User: An arginine juts from a loop of this Verrucomicrobiota dihydrofolate reductase, at a site that also offers a glutamate and several hydrophobic side chains. What does a nanobody need to fit there?

Target: MKKPINLAVACSENRVIARDGMTPWRIPEDLEHFHRLTAGQSVILGRLCYEIWPRVSLDGRTPIVITQNRALAKPGVHIAADVAEALAIAHSLPGEIMVCGGQRIYEELIDAADRIYLTIVHVEIPGDRFFPEWRHLSWRESERRTSQDAHYRYTFSTLDRVRT

Starting nanobody: EVQLLESGGGEVQPGGSLRLSCAASGFTFSYSILSWYRQAPGKQREWVSTISWLGRAFYAESVKGRFTISRDNAKNTLYLQMSSLRAEDTAVYYCAKAKLGGFFFEEEPFDYWGQGTLVTVKP

Predicted structure:
Amino acid sequence: MKKPINLAVACSENRVIARDGMTPWRIPEDLEHFHRLTAGQSVILGRLCYEIWPRVSLDGRTPIVITQNRALAKPGVHIAADVAEALAIAHSLPGEIMVCGGQRIYEELIDAADRIYLTIVHVEIPGDRFFPEWRHLSWRESERRTSQDAHYRYTFSTLDRVRT
Amino acid sequence: EVQLLESGGGEVQPGGSLRLSCAASGFTFSYSILSWYRQAPGKQREWVSTISWLGRAFYAESVKGRFTISRDNAKNTLYLQMSSLRAEDTAVYYCAKAKLGGFFFEEEPFDYWGQGTLVTVKP
């Protein structure tokens, strides 16, 4: 049975996900949400995302890192040369497939995605990495929750792909 | 207890070089993401550079090509090699153990900062 492809992302109103290798905001509730979504799952991520997630292997996560750098391989960490190899590895592992970025990987998988766990941070800000436009595709919003902290308002959404 | 101790500041002429060091303890250094910040008199603290736990470096545009961040995990020490120094680089430089400032960091409940080391570039 084919596993669904899930994207997990937080982006601004103008779809920014990063600036200079870093998230332009700090929202602890979103970080907890992201950790809960990915716990126990296969996690597909690019090399830059891996560089800034040293504890990705905690909480039962199985990282599949897309990179040409085989020296990063170690027990519990899979290396894939491209998205196709990463998906093949993920299908062979327990848990769901959670795609955690960055921009190029989201771009390659947005059309194939079955679900997006989307956090919209309600600001417009400068950035150099973006989540691709998704709204031209058909989605059903199965979950929605708006929240805020001292600095930001944000909305958690679950978007299920509707195919005809 | 997390401790970060900066050293290596001083006075230099324009175009000169300095190497800053930050001795760290109280956490697993090799899994940390570490940064340099600076604060000039009368200005807000600004980000200078960050190094990932795997050694990838990120720089503010104002210092690209002039500053090099590095780490020595065996010595629990973070470095900032500064070259081609300008008057606008005059500031107190701080070593920091990052709270979230990029993708998917482990969250720390507090920012951890050193006491700072002064760099003065003479006019």
């Amino acid at each position: 049975m084919k596993k669904p492809i899930n994207l997990a992302v937080a982006c601004s109103e103008n779809r920014v996900i990063a600036r200079d290798g870093m998230t332009p905001w700090r929202i602890p509730e979103d970080l907890e949400h992201f950790h809960r979504l990915t716990a126990g799952q296969s996690v597909i991520l690019g090399r830059l995302c891996y560089e800034i997630w040293p504890r990705v292997s905690l909480d039962g996560r199985t990282p599949i890192v897309i990179t040409q750098n085989r020296a990063l391989a170690k027990p519990g960490v899979h290396i894939a040369a491209d998205v196709a190899e990463a998906l093949a590895i993920a299908h062979s592992l327990p848990g769901e497939i959670m795609v955690c970025g960055g921009q190029r990987i989201y771009e390659e998988l947005i059309d194939a995605a079955d679900r997006i766990y989307l956090t919209i941070v309600h600001v417009e800000i400068p950035g150099d990495r973006f989540f691709p436009e998704w709204r031209h595709l058909s989605w059903r919003e199965s979950e929605r929750r708006t929240s805020q902290d001292a600095h930001y308002r944000y909305t958690f959404s679950t978007l299920d792909r509707v195919r005809t | 207890e997390v401790q970060l101790l900066e050293s290596g500041g001083g006075e230099v002429q324009p175009g000169g070089s300095l190497r800053l060091s930050c001795a760290a303890s109280g956490f697993t250094f090799s899994y940390s993401i570490l940064s340099w910040y600076r604060q000039a008199p009368g200005k807000q603290r600004e980000w200078v550079s960050t190094i990932s736990w795997l050694g990838r470096a990120f720089y503010a545009e104002s210092v690209k090509g002039r500053f090099t961040i590095s780490r020595d995990n065996a010595k629990n020490t973070l470095y900032l090699q500064m070259s081609s120094l300008r008057a606008e680089d005059t500031a107190v430089y701080y070593c920091a153990k990052a709270k979230l400032g990029g993708f998917f960091f482990e969250e720390e409940p507090f920012d951890y900062w050193g006491q700072g080391t002064l760099v003065t570039v003479k006019p």

Advisor: Every structure and binding effect described here is computed, not measured. Numbering is sequential along each chain, without an antibody scheme.

That arginine, target R26, forms a salt bridge with binder E107 in CDR3. In CDR2, binder S52, W53 and L54 gather around target Y50 and E51, while binder I33, F103 and F105 touch target I52. Each mutant is compared with the parent sequence, meaning the best design so far.

User: Following I33A+E107D, how does the binder compare with the parent sequence?

Advisor: It is predicted to bind worse. Binder I33 rests on target I52 and P54, and alanine removes most of that side chain. Aspartate keeps the charge of E107 but has less reach toward target R26. The mutant has no reliable pose, and either substitution could be responsible.

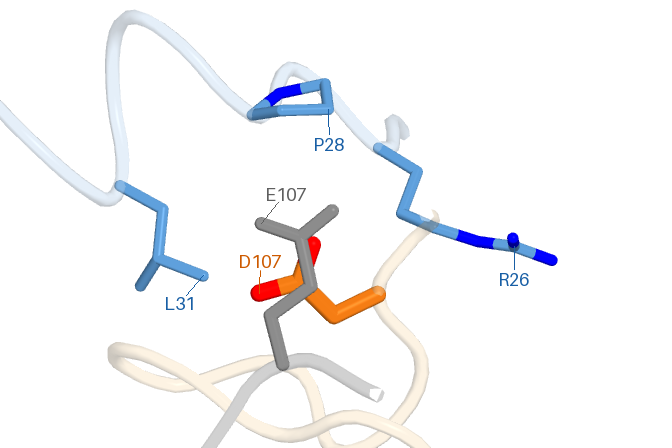
Binder E107D near target R26, P28 and L31, with the old side chain gray, the new one orange and target residues blue. Dashes in these pictures mark polar contacts in a single prediction; the discussion ignores those that don't recur across predictions.

User: Does L54D improve binding, or is it a liability?

Advisor: It is a major predicted liability. Binder L54 lies against target Y50 and E51. The aspartate cannot be placed confidently, but it plausibly sacrifices nonpolar contact while bringing a negative charge beside the glutamate.

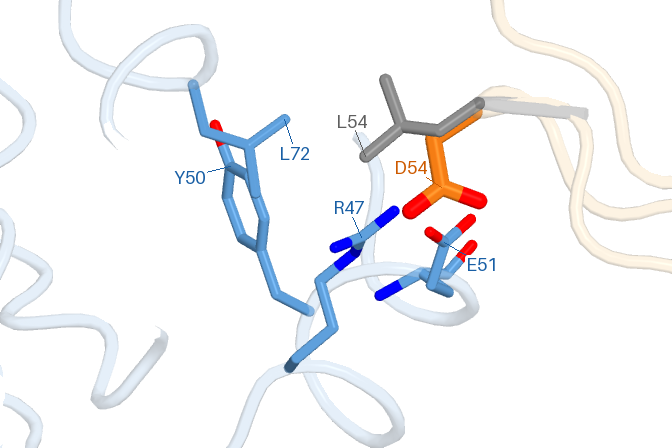
L54D laid onto the parent's pose, with target R47, Y50, E51 and L72.

User: Is binding better after S52K, or not?

Advisor: No, it is predicted to be far worse. Binder S52 hydrogen-bonds to target E51. Lysine would complement that charge, yet no dependable pose emerges, suggesting that a long side chain does not fit here.

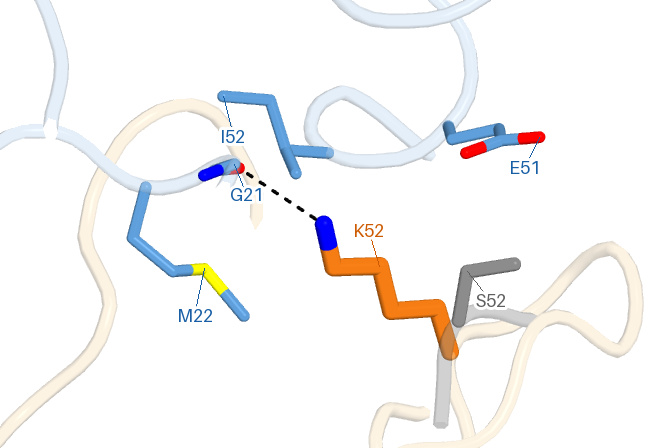
S52K with target G21, M22, E51 and I52.

User: Does the W53A+F105M mutant bind more tightly or more loosely?

Advisor: Much more loosely, by prediction. Binder W53 hydrogen-bonds to the backbone of target Y50 and E51 and lies against both and P54, while binder F105 touches target I52. Both aromatic side chains disappear together and the new pose is uncertain, so their effects cannot be separated.

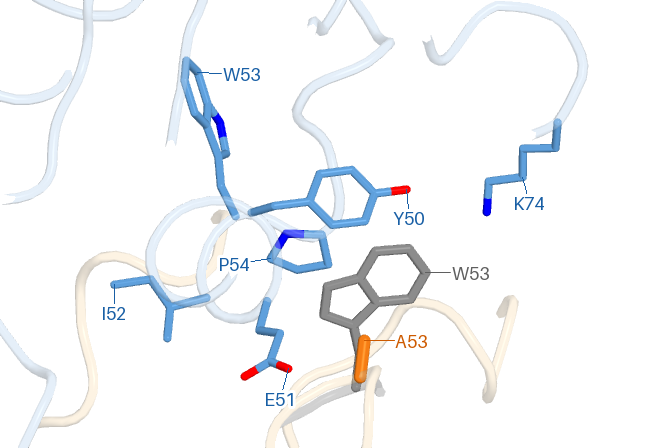
Binder W53A with target Y50, E51, P54 and K74.

User: How does Y31W compare with the parent sequence?

Advisor: Its computed binding is worse. Binder Y31, in CDR1, only grazes target P54, and the tryptophan has no trustworthy placement. The contacts do not explain this loss.

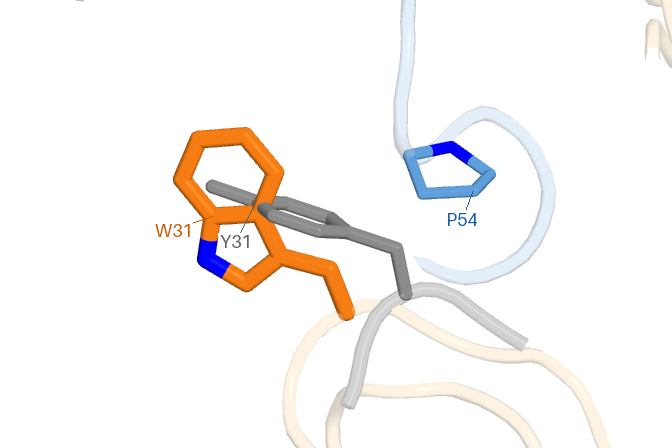
Y31W beside target P54.

User: Is W53F a help or a liability?

Advisor: A large liability, as modelled. Phenylalanine remains aromatic but is smaller and lacks tryptophan's ring NH, so it cannot donate a hydrogen bond to the target backbone at Y50 and E51. Without a settled pose, that explanation is an inference.

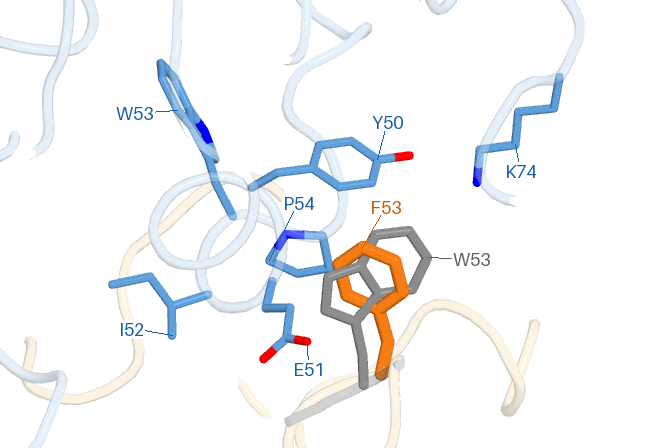
Binder W53F with target Y50, E51 and P54.

User: Is binding better after W53Y?

Advisor: No, the prediction is far worse, again with an uncertain pose. Tyrosine can donate a hydrogen bond, so a ring and a donor seem insufficient. This patch probably suits the particular shape of tryptophan.

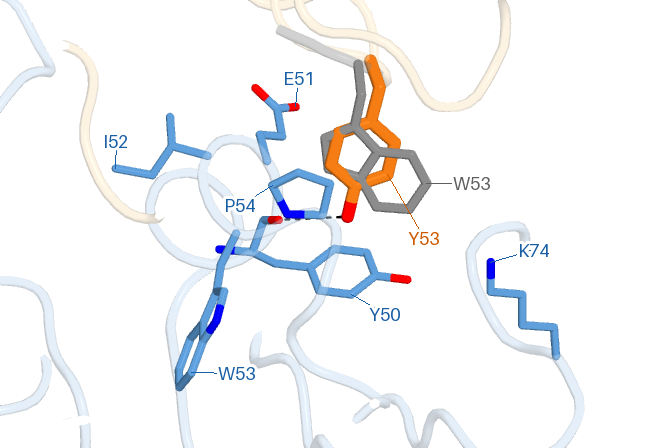
Binder W53Y with target Y50, E51 and P54.

User: Does S52H+L100Y tighten or loosen binding?

Advisor: It is expected to loosen it greatly. Binder S52 bonds to target E51, whereas binder L100 in CDR3 merely brushes target R26. Neither replacement is placed reliably. Crowding at position 52 would agree with S52K, but L100Y may contribute.

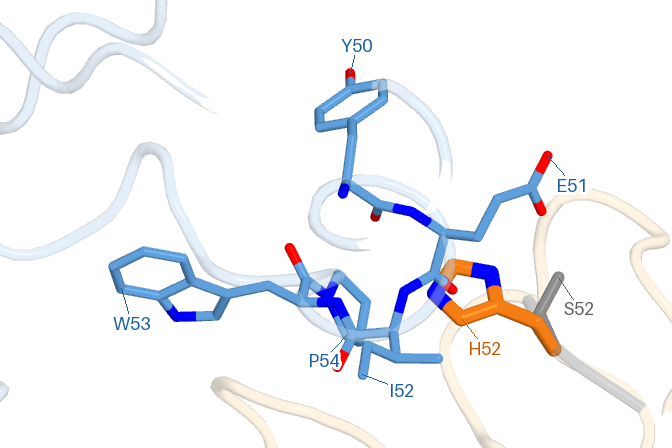
S52H laid onto the parent's pose, with target Y50, E51 and I52.

User: Following F104Y+E106D, how does the binder compare?

Advisor: It is predicted to bind better and becomes the parent sequence. Binder F104 contacts target F34, C49, W53 and C100, with a backbone hydrogen bond to that tryptophan; the more polar Y104 lies against target D30 instead. Binder E106 only touches target R55, whereas D106 adds a salt bridge to it. Binder F105 also gains contact with target W53. Either CDR3 substitution, or both, could supply the benefit.

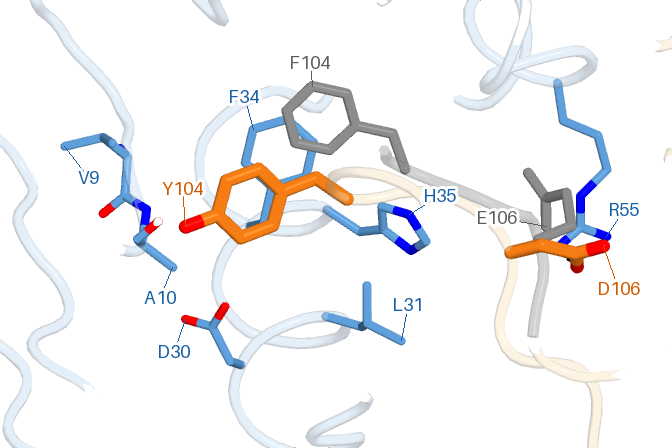
F104Y+E106D with target D30, L31, F34, H35 and R55.

User: Does W53F+G102S improve on that parent sequence?

Advisor: It is a severe predicted liability. Binder G102 makes only glancing contact with target M22 and T23, and the mutant has no clear pose. W53F alone fares badly in the starting design, so losing the tryptophan may suffice, though the serine's effect is unknown.

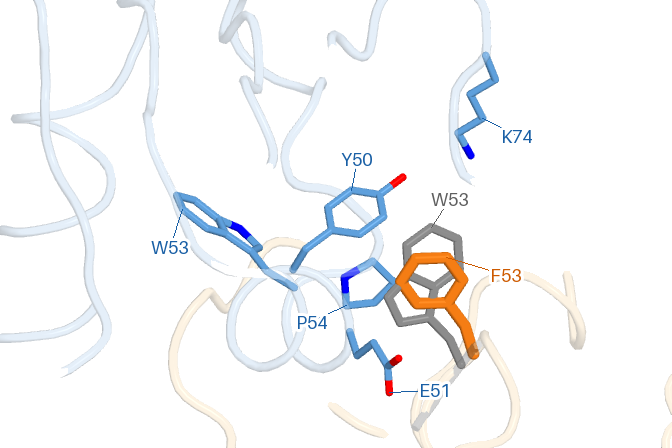
Binder W53F with target Y50, E51, P54 and K74.

User: Is binding better after W53I, or not?

Advisor: No, it is computed to be far worse, with no reliable placement. Isoleucine offers neither a broad ring for target P54 nor a donor for the nearby backbone. Hydrophobicity alone apparently cannot replace tryptophan.

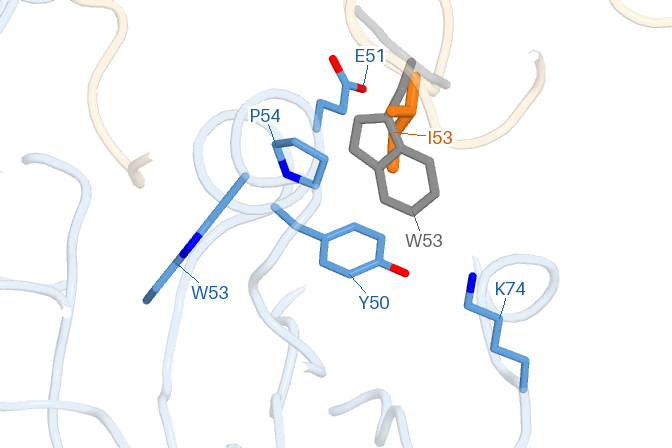
Binder W53I with target Y50, E51, P54 and K74.

User: Does the F58W mutant bind more tightly or more loosely?

Advisor: More tightly, in the prediction, so F58W is carried forward. In CDR2, binder F58 touches target G21 and L48, while W58 touches D20, G21 and I52. The larger ring may help by spanning the target's loop and helix, even though binder I33 loses contact with target P54.

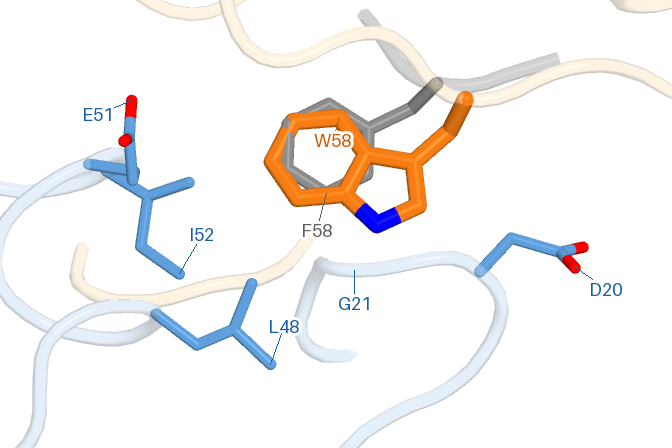
F58W with target D20, G21, L48 and I52.

User: How does S52Y compare with this parent sequence?

Advisor: Its predicted binding is far worse. Tyrosine touches target I52 but gives up serine's hydrogen bond to E51. Binder I33 also separates from target I52, binder W47 from target D20, and binder D111 loses a salt bridge with target R26. As with lysine and histidine, excess bulk is a plausible cause.

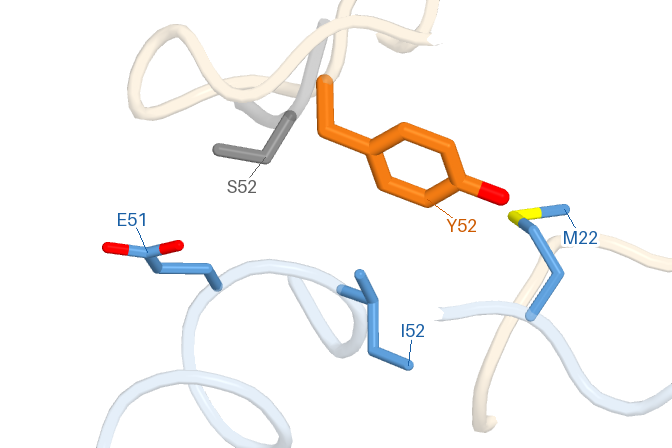
S52Y with target M22, E51 and I52.

User: Does P109D improve binding, or is it a liability?

Advisor: It improves modelled binding and joins the parent sequence. Binder P109 in CDR3 makes a backbone hydrogen bond to target R26, whereas D109 lies against that arginine and forms a salt bridge.

The pose also moves. Binder Y31 gains a hydrogen bond to target K74, W58 gains one to the backbone of target D20, and I33 regains target P54. Binder W47 loses target D20, W58 loses target G21, and D111 loses its bridge to R26. The new charge pair probably helps, but the rearrangement may matter too.

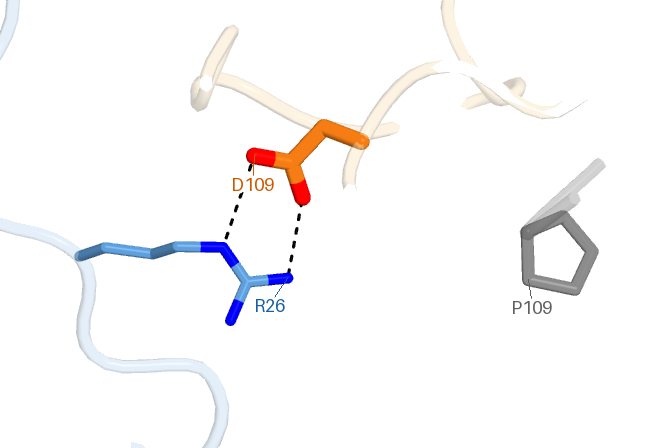
P109D beside target R26, with the old binder laid onto the new pose.

User: Is binding better after I33F?

Advisor: No, it is predicted to be worse. Both side chains reach target I52 and P54 from CDR1, but binder W58 now loses I52. Binder F103 trades target F34 and W53 for R26 and I27, and binder Y31 picks up target R55. The larger ring seems to disturb hydrophobic packing elsewhere.

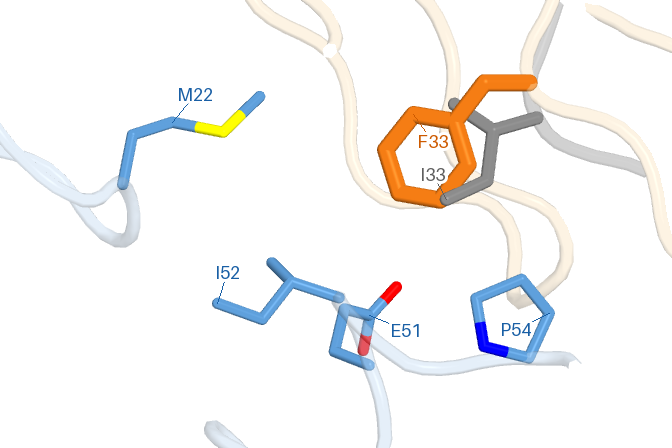
I33F with target M22, E51, I52 and P54.

User: Does R56I make binding tighter or looser?

Advisor: Far looser, as computed. Binder R56 in CDR2 lies along target L48 and E51. Isoleucine keeps only E51, and binder L100 loses target L58. Arginine's reach, and perhaps its positive charge near the glutamate, appear useful.

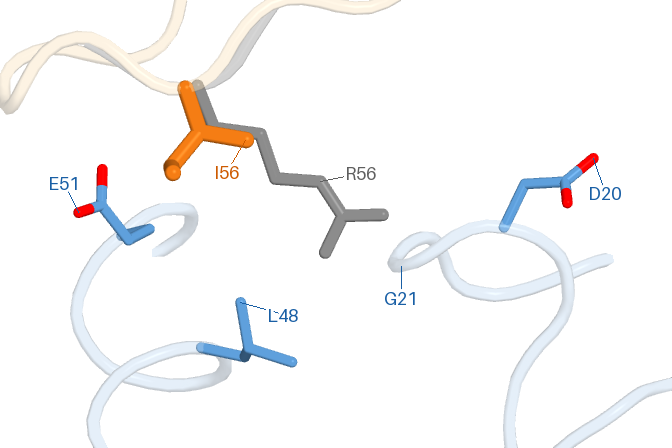
R56I with target D20, G21, L48 and E51.

User: Following Y31D+W53Y, how does the binder compare?

Advisor: It is expected to bind far worse. Binder D31 loses the tyrosine's hydrogen bond to target K74 and scarcely reaches it. Binder Y53 keeps the backbone hydrogen bond to target Y50 but loses the one to E51, and touches target W53 in place of K74. This agrees with W53Y alone, leaving the share of Y31D unresolved.

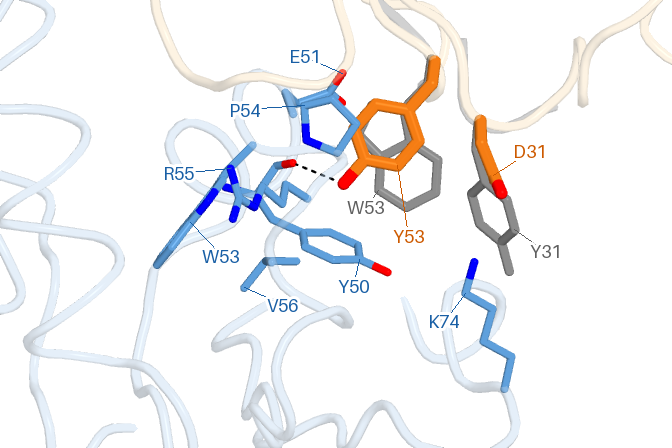
Binder Y31D+W53Y with target Y50, E51, W53, P54 and K74.

User: Is Y31W+F103G an improvement or a liability?

Advisor: A large predicted liability. Binder W31 touches target L58 instead of bonding to K74. Glycine removes the F103 ring from target L31, F34, I52 and W53, and makes backbone hydrogen bonds to T23 and R26 instead. The pose changes, bringing binder K99, L100 and G101 to target R26, while binder W58, L100 and Y104 lose target I52, L58 and T23, respectively. Lost hydrophobic packing is a likely cost, but Y31W is also unfavorable alone in the starting design.

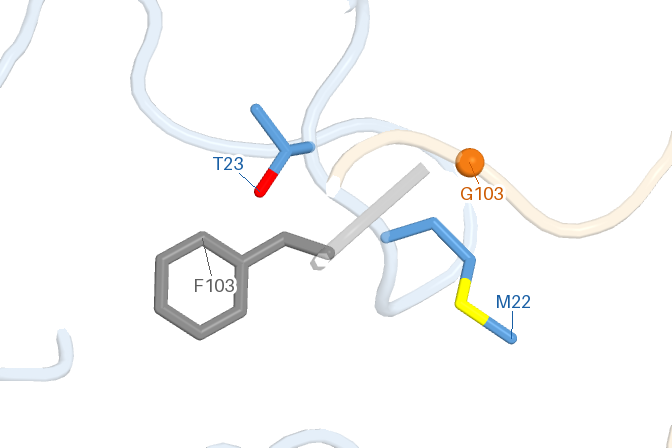
F103G near target M22 and T23, with the old binder laid onto the new pose.

User: Which design ranks highest overall?

Advisor: The one carrying F58W+F104Y+E106D+P109D. It is predicted to bind far better than the start, and its interface is modelled with confidence.

Its sequence: EVQLLESGGGEVQPGGSLRLSCAASGFTFSYSILSWYRQAPGKQREWVSTISWLGRAWYAESVKGRFTISRDNAKNTLYLQMSSLRAEDTAVYYCAKAKLGGFYFDEEDFDYWGQGTLVTVKP

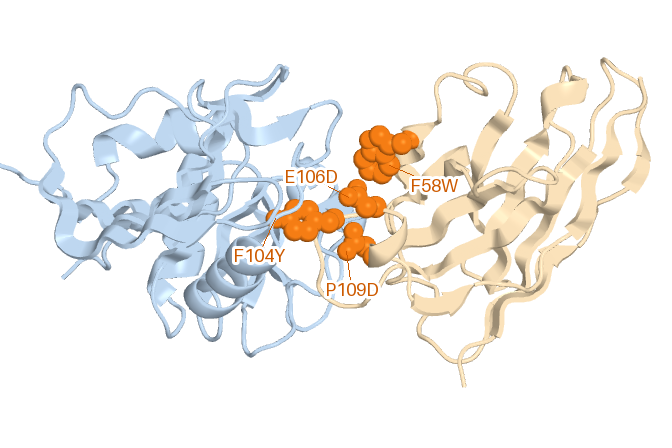
The whole final complex, with the target pale blue, the binder pale orange and the side chains that differ from the start as orange spheres.

User: What does this target want from a binder?

Advisor: Around target Y50 and E51, the predictions favor a closely fitted CDR2: a small hydrogen-bonding serine at 52, tryptophan at 53, nonpolar leucine at 54 and a long arginine at 56. Tryptophan at 58 links target D20 and I52. In CDR1, they favor isoleucine at 33 against target I52 and P54, and tyrosine at 31 bonding to target K74.

In CDR3, they favor acidic side chains around target R26. In the best design, binder E108 and D109 form salt bridges with it, and D106 now touches it instead of target R55. Aromatic F103 covers target L31, F34, I52 and W53, while binder Y104 bonds to the backbone of target I27, although positions 103, 104 and 106 are never varied alone.

The predictions argue against bulk at binder positions 33 and 52, an acid at 54, isoleucine at 56, tryptophan at 31, and replacing binder W53, even with another aromatic residue.